# Side-chain changes in a nanobody designed against an ASCH domain protein

The target was an ASCH domain protein from Actinomycetes.

Target sequence: MQTIGFHPDYLEPVRAGTKVTTVRYREDMVVGPAELVFDTQPTIALTGEVTGVRRTRLDELTDADARADGFADRDALIERLRTVHYPDLPDDADVTVVYFRADGPA

Starting nanobody, numbered sequentially along the chain: EVQLVESGGGLVQPGGSLRLSCTTSTSLSNVLMAGWYRQAPGKQRELVASIFSDGNTNYADSMKGRFTISRDNARNTVFLEMNNLTTEDTAVYYCNAYVEPRSGAVKRYWGQGTQVTVSS

Backbone model:
Amino acid sequence: MQTIGFHPDYLEPVRAGTKVTTVRYREDMVVGPAELVFDTQPTIALTGEVTGVRRTRLDELTDADARADGFADRDALIERLRTVHYPDLPDDADVTVVYFRADGPA
Amino acid sequence: EVQLVESGGGLVQPGGSLRLSCTTSTSLSNVLMAGWYRQAPGKQRELVASIFSDGNTNYADSMKGRFTISRDNARNTVFLEMNNLTTEDTAVYYCNAYVEPRSGAVKRYWGQGTQVTVSS
Repeated sequence: MQTIGFHPDYLEPVRAGTKVTTVRYREDMVVGPAELVFDTQPTIALTGEVTGVRRTRLDELTDADARADGFADRDALIERLRTVHYPDLPDDADVTVVYFRADGPA
Repeated sequence: EVQLVESGGGLVQPGGSLRLSCTTSTSLSNVLMAGWYRQAPGKQRELVASIFSDGNTNYADSMKGRFTISRDNARNTVFLEMNNLTTEDTAVYYCNAYVEPRSGAVKRYWGQGTQVTVSS
């Protein structure tokens, strides 16, 4: 079963249902069961499912994509990606928008 | 409130084909991703296929090559074409959609399901 790793900041949004996607760079995901693992102290894991995988370019992400990821707009999402996850992320980077469902209260 | 209405289910013989439809009460331009799930008696609901607004698709491995998901924006409808059906495909089929609201978070909606029965 595949694992989706998350920064601790994303636990609350994922549980609340306000973050339903994650944008990945140079990571492969497939539809099907997944374990959602948060780098909290201690580590928290939720069961879930990858419900869709969309391969696209960073410069083609939209405000709607950002809101699905839990951010106000495209600029906020890209800033977070570059400051926290991928410092040298090119504008034309191939990225994957991973849609998922976390098991538990909606 | 977005409504999803499935149709096109029914009784079919093994080896047959069916096309399911899921009509949305909102424009498909508001749907980031739609998908079909199924639930057989005594089993968990499982993903069959998903389709994005840009036409990209995903299929569960067990459905690969027999099922096709598509969308028709003019009709606000998502289709699942099922070929070479077997008794193991007997299930209730559900439509699901990730819909962008005017404000706030993207929301997920489910249809009520349509029964597909494959029996000789």

No affinities were measured; every structure and binding outcome here is a prediction.

1. F52L+A105K vs. the parent sequence: a large predicted advantage to the parent. Binder Phe52 in CDR2 had rested against target Gly52, Val53, Arg54 and Tyr99, and binder Ala105 in CDR3 against target Thr18. The mutant could not be placed reliably. Leucine may have covered that patch less well than a flat ring, although the lysine could also have been responsible.

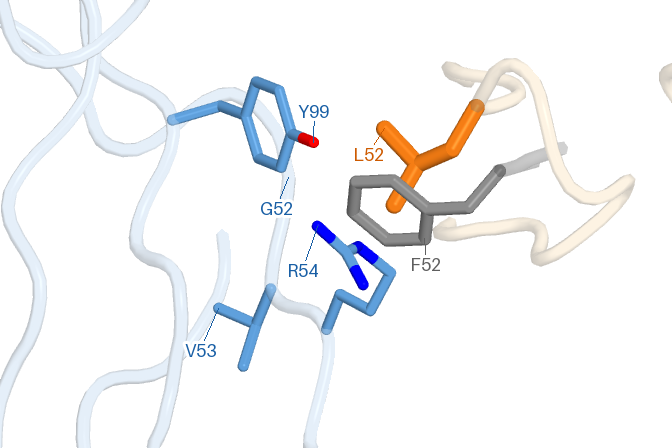
F52L beside target Gly52, Val53, Arg54 and Tyr99, with the old side chain gray, the new one orange and target residues blue. Each close-up shows one of several predicted models, with close polar atoms joined by dashes; the text follows the consensus of the predictions, so the two can differ.

2. Y59T+V106D likely disfavored complex formation and was dropped. Binder Tyr59 had only grazed target Val31, whereas binder Val106 lay against target Val20 and Ala68. No dependable pose emerged, but a carboxylate on those nonpolar side chains seemed the likelier problem.

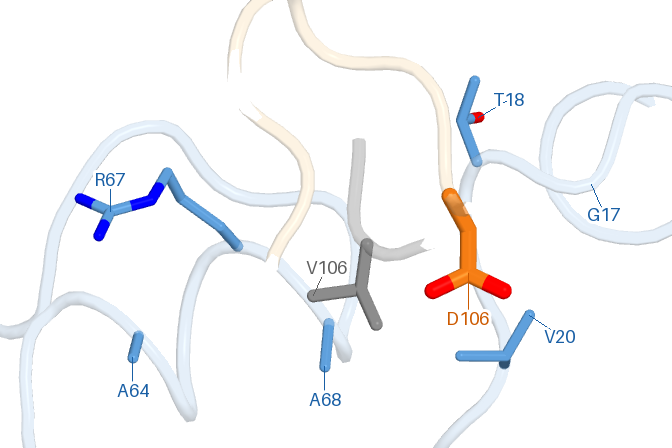
V106D near target Thr18, Val20, Arg67 and Ala68.

3. With R108E, binding was predicted to be better, and the change entered the parent sequence. Binder Arg108 had skimmed target Phe100 and Arg101. Glutamate formed a salt bridge with that arginine, presumably turning repulsion into attraction. Binder Tyr37 also gained contact with target Thr51 and a hydrogen bond to target Arg101, while binder Leu32 left target Tyr99 and binder Tyr98 lost its hydrogen bond to target Thr51.

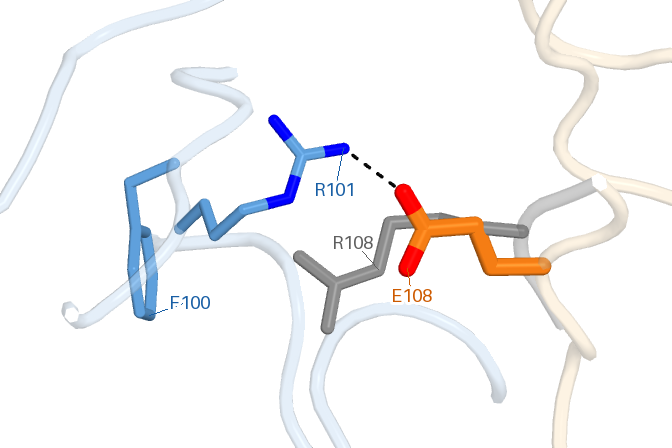
R108E beside target Phe100 and Arg101.

4. F52W+D54Y, computed against the parent sequence, came out strongly negative for binding. Binder Asp54 had brushed target Arg54, at the edge of the patch under binder Phe52. Two bulkier residues may have crowded this area, though there was no trustworthy pose to check.

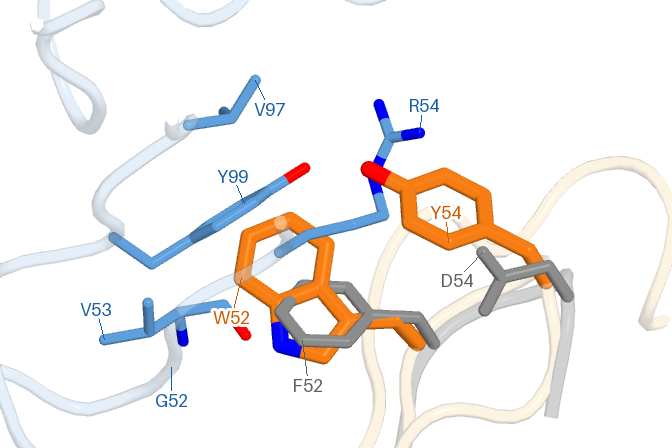
F52W+D54Y overlaid on the parent's pose, near target Gly52, Arg54, Val97 and Tyr99.

5. V106W vs. the parent sequence was roughly a tie in predicted binding, so valine stayed. Tryptophan kept valine's contacts with target Arg67 and Ala68, reached target Thr18 and Val20, and made a backbone-to-backbone hydrogen bond with target Gly17. Other contacts shifted both ways, and losses such as binder Tyr37's packing against target Thr51 and Arg101 may have offset the gains.

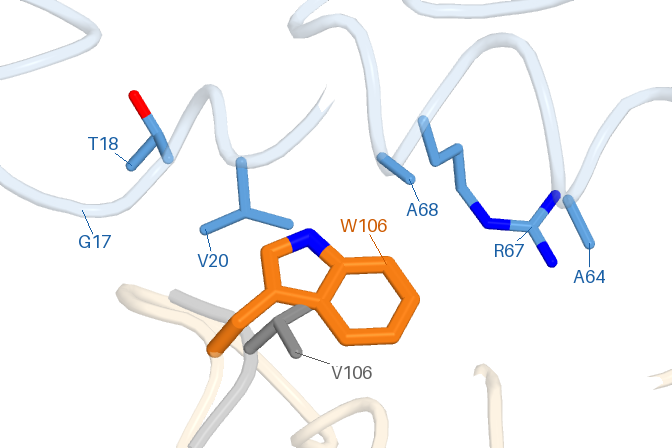
V106W near target Gly17, Thr18, Val20, Arg67 and Ala68, with the parent overlaid on the mutant's pose.

6. F52Y+G104R likely disfavored complex formation by a wide margin, and the binding mode was left uncertain. Tyrosine added a hydroxyl to the binder ring lying over target Gly52 and Tyr99. Arginine put a positive charge where binder Gly104 had lightly touched target Arg67. Either hydroxyl burial or charge repulsion could have hurt.

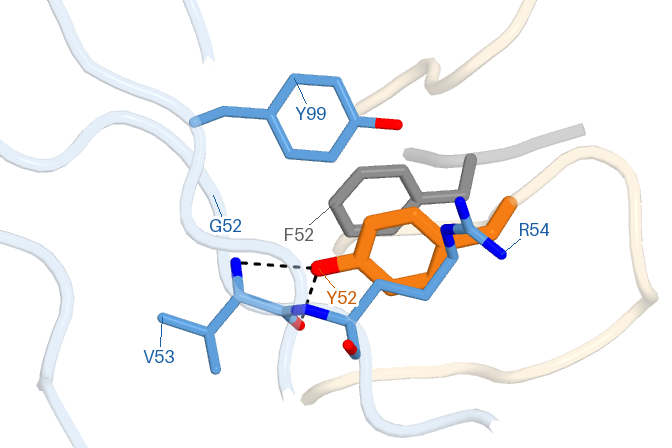
F52Y beside target Gly52, Val53, Arg54 and Tyr99.

7. With M33E+Y59W, binding was expected to be much poorer, and no convincing complex emerged. Binder Met33 in CDR1 had nestled against target Thr51, Gly52 and Tyr99, none of which offers glutamate a countercharge. The bigger ring near target Val31 could not be ruled out either.

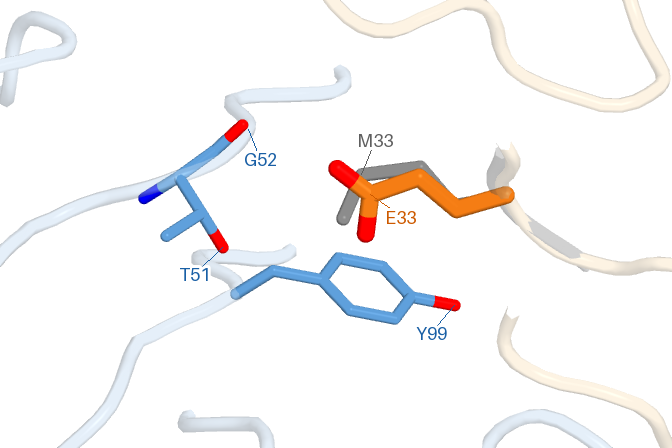
M33E overlaid on the parent's pose, near target Thr51, Gly52 and Tyr99.

8. The computed outcome for L32F+G104Y was strongly negative for binding. Binder Leu32 had contacted target Ala64, and binder Gly104 sat at the fringe of target Arg67. The rings may have lacked room, or CDR3 may have needed glycine's flexibility; the pose was too uncertain to tell.

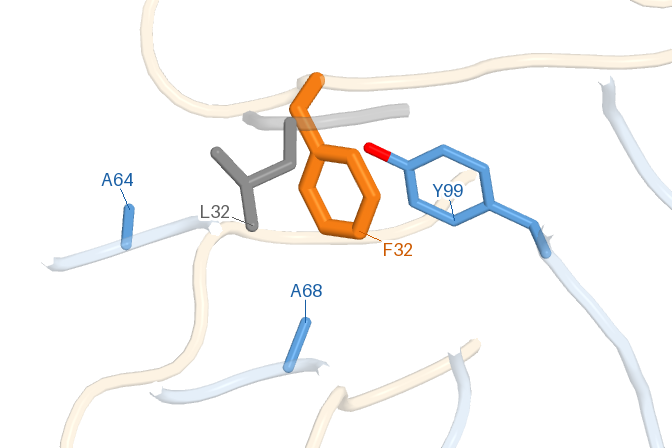
L32F near target Ala64, Ala68 and Tyr99.

9. N56Q+E100Y vs. the parent sequence: a large predicted advantage to the mutant, and both changes were carried forward. Binder Asn56 had no stable contact, but glutamine, one methylene longer, lay against target Arg54 and hydrogen-bonded to the backbone of target Arg55. Binder Tyr100 still touched target Ala64 and traded glutamate's salt bridge with target Arg67 for packing plus a hydrogen bond, a common way for tyrosine to engage arginine. The backbone of binder Arg102 also bonded to that arginine. Neither change was tested alone, so the gain could not be apportioned.

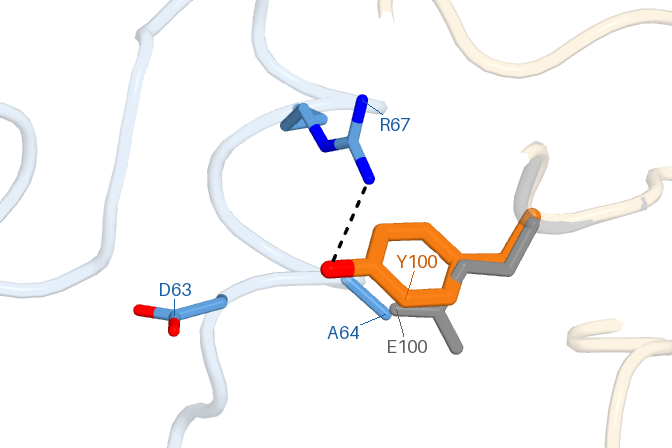
E100Y beside target Asp63, Ala64 and Arg67.

10. F52W+G104E likely disfavored complex formation heavily. Binder Trp52 kept phenylalanine's contacts and added target Val97, but binder Glu104 lost glycine's backbone hydrogen bond to target Arg67. Binder Tyr100 lost its bond to that arginine too, suggesting that CDR3 had been disturbed despite the attractive new charge.

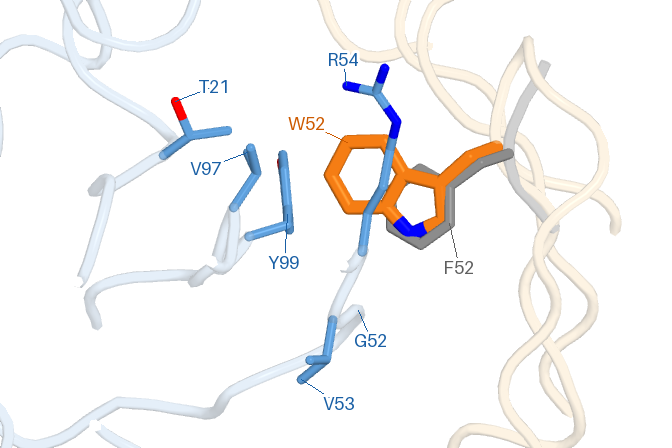
F52W near target Gly52, Arg54, Val97 and Tyr99.

11. With L32S+Y100W, predicted binding was far poorer. Binder Ser32 exchanged leucine's contact with target Ala64 for a hydrogen bond to target Tyr99. Binder Trp100 still met target Ala64 but let go of target Arg67, as did binder Arg102, Gly104 and Val106. Losing that network plausibly explained the drop.

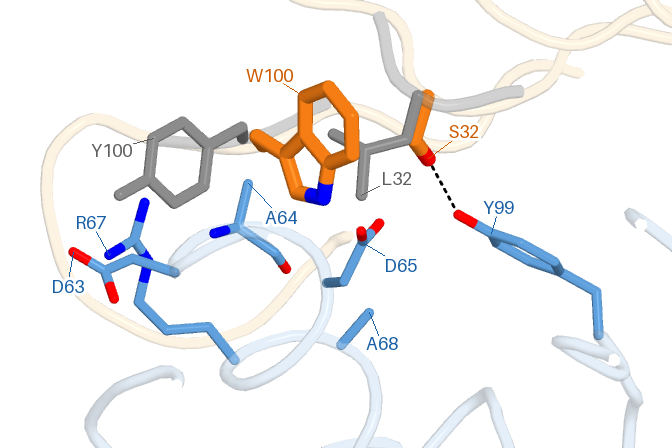
L32S+Y100W near target Ala64, Arg67, Ala68 and Tyr99.

12. Y98L+A105Y, computed against the parent sequence, was sharply negative for binding and gave no reliable placement. Binder Tyr98 had spanned target Val20 and Tyr99 while hydrogen-bonding to target Arg101, a bond leucine's side chain cannot make. Tyrosine might also have been too large for alanine's spot against target Thr18.

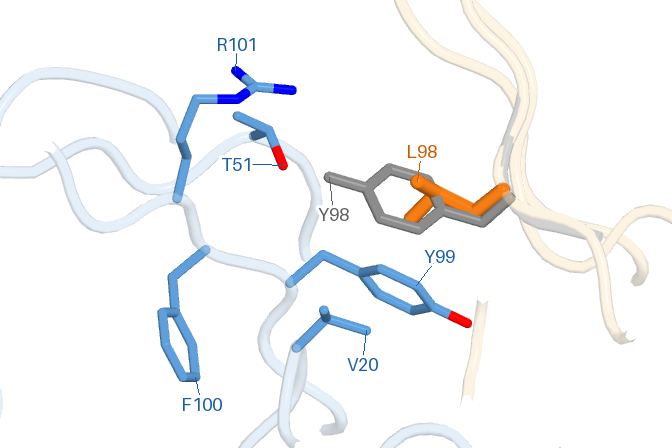
Y98L overlaid on the parent's pose, near target Val20, Tyr99 and Arg101.

13. F52H+N58H vs. the parent sequence went heavily to the parent in predicted binding. Binder Asn58 had fitted against target Val31, Gly52 and Val53, hydrogen-bonding to the last one's backbone. Histidine may have missed that geometry, or been too polar to replace binder Phe52. No settled pose was available to decide.

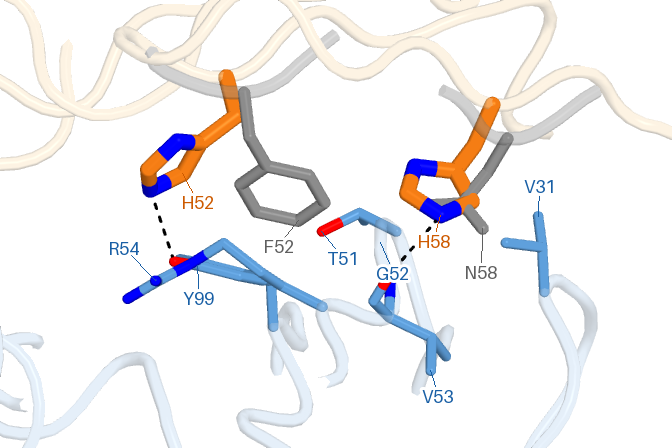
F52H+N58H near target Val31, Gly52, Val53 and Tyr99.

14. N58R+N96K likely made complex formation far less favorable, with no clear binding mode. Arginine replaced the compact binder amide bonded to target Val53, and lysine brought a like charge near target Arg101. Both were plausible liabilities.

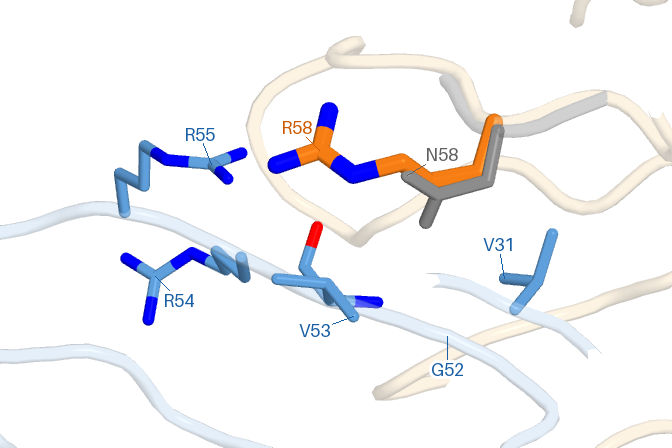
N58R overlaid on the parent's pose, near target Val31, Val53, Arg54 and Arg55.

15. With M33Q+Y59F, binding was expected to be much weaker, and the mutant's position stayed unresolved. Binder Tyr59 had made only glancing contact with target Val31, so suspicion fell mainly on replacing binder Met33. Glutamine is similar in size but perhaps too polar to sit against target Thr51 and Tyr99.

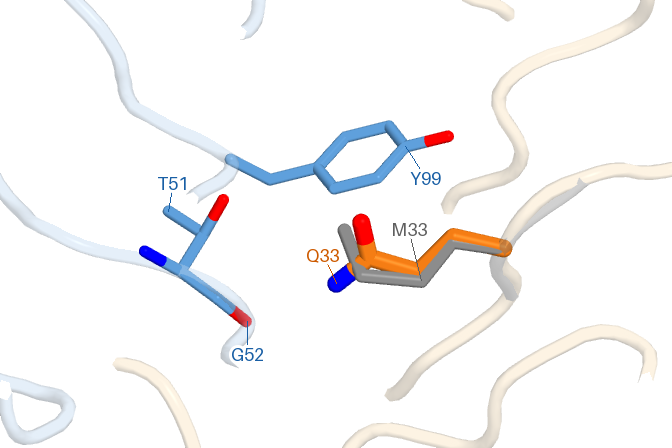
M33Q overlaid on the parent's pose, near target Thr51, Gly52 and Tyr99.

16. Q56D alone was computed to be strongly negative for binding. Aspartate lost glutamine's hold on target Arg54 and the Arg55 backbone, and neighboring binder Asp54 and Asn58 each lost some packing. Like the original asparagine, it was probably too short, even with a charge complementary to the arginines.

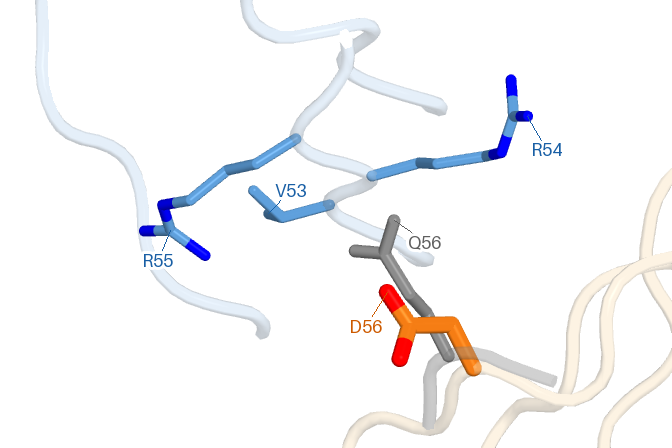
Q56D beside target Val53, Arg54 and Arg55.

17. Q56L+Y98F vs. the parent sequence: the parent was far ahead in modelled binding, and the mutant had no credible pose. Both changes removed polar groups from binder residues that had made hydrogen bonds, to the target Arg55 backbone and to target Arg101 respectively. At least one bond probably mattered.

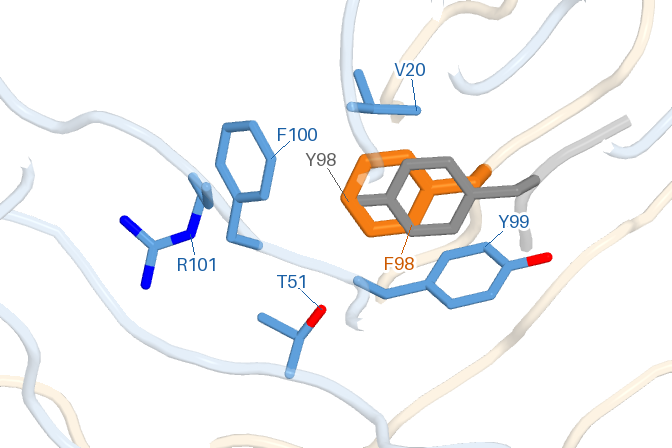
Y98F near target Val20, Thr51, Tyr99 and Arg101.

18. N96P+S103Y likely disfavored complex formation severely. Binder Asn96 and Ser103 had only skirted target Arg101 and Arg67 respectively, so their contacts did not explain the result. Proline may have distorted the strand leading into CDR3, but no firm pose was obtained.

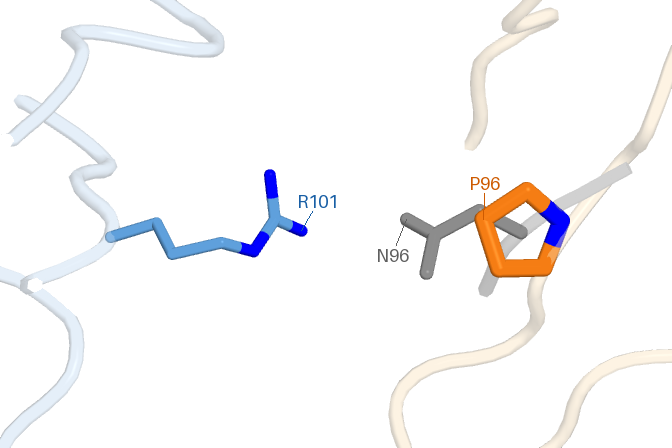
N96P overlaid on the parent's pose, near target Arg101.

19. With G55D+R102P, binding was predicted to be better, and both changes were kept. Binder Asp55, like glycine, had no lasting target contact, and binder Pro102 retained the backbone hydrogen bond to target Arg67. The only new packing was binder Gln56 against target Arg55. Proline may have stiffened CDR3, or the more negative net charge may have suited this arginine-rich surface.

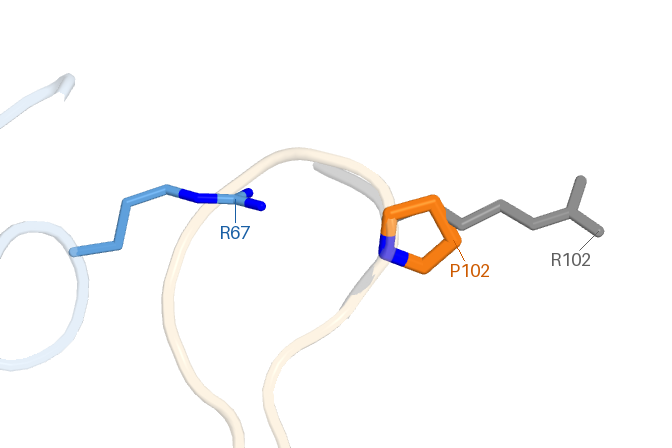
R102P beside target Arg67.

The best design was mutant 19, which carried G55D+N56Q+E100Y+R102P+R108E and was predicted to bind far better than the start, with a confidently modelled interface.

Final sequence: EVQLVESGGGLVQPGGSLRLSCTTSTSLSNVLMAGWYRQAPGKQRELVASIFSDDQTNYADSMKGRFTISRDNARNTVFLEMNNLTTEDTAVYYCNAYVYPPSGAVKEYWGQGTQVTVSS

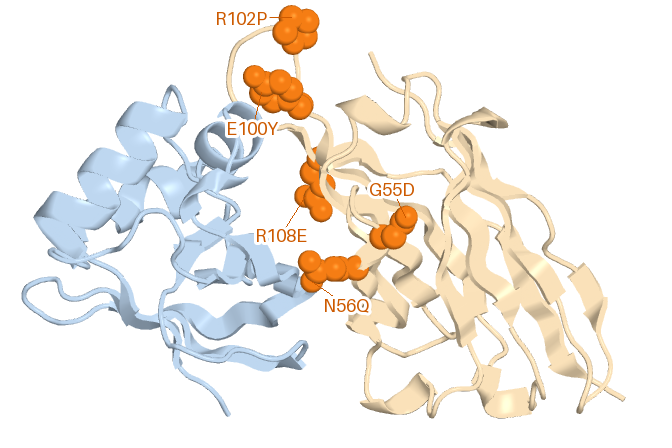
The final complex, with the target pale blue, the binder pale orange and side chains that differ from the start as orange spheres.

Along the target's strands, the predictions favored nonpolar packing flanked by hydrogen bonds. Binder Met33 and Phe52 covered target Thr51 through Arg54 and Tyr99, while binder Ser50, Asn58 and Gln56 bonded to the target backbone. Binder position 56 appeared to need a polar side chain with glutamine's reach.

They also favored specific partners for the target's arginines. Target Arg101 took an acid at binder position 108 and hydrogen bonds from binder Tyr37 and Tyr98. Target Arg67, on a helix, was held by binder Tyr100 and the backbone of binder Pro101, Pro102 and Gly104. Nearby, binder position 106 accepted either valine or tryptophan.

On the binder, the predictions argued against polar residues at 33, aspartate at 56 or 106, and replacing Leu32, Phe52, Asn58, Tyr98 or Gly104. Apart from Q56D, those warnings came from paired changes, so they were less certain for any single position.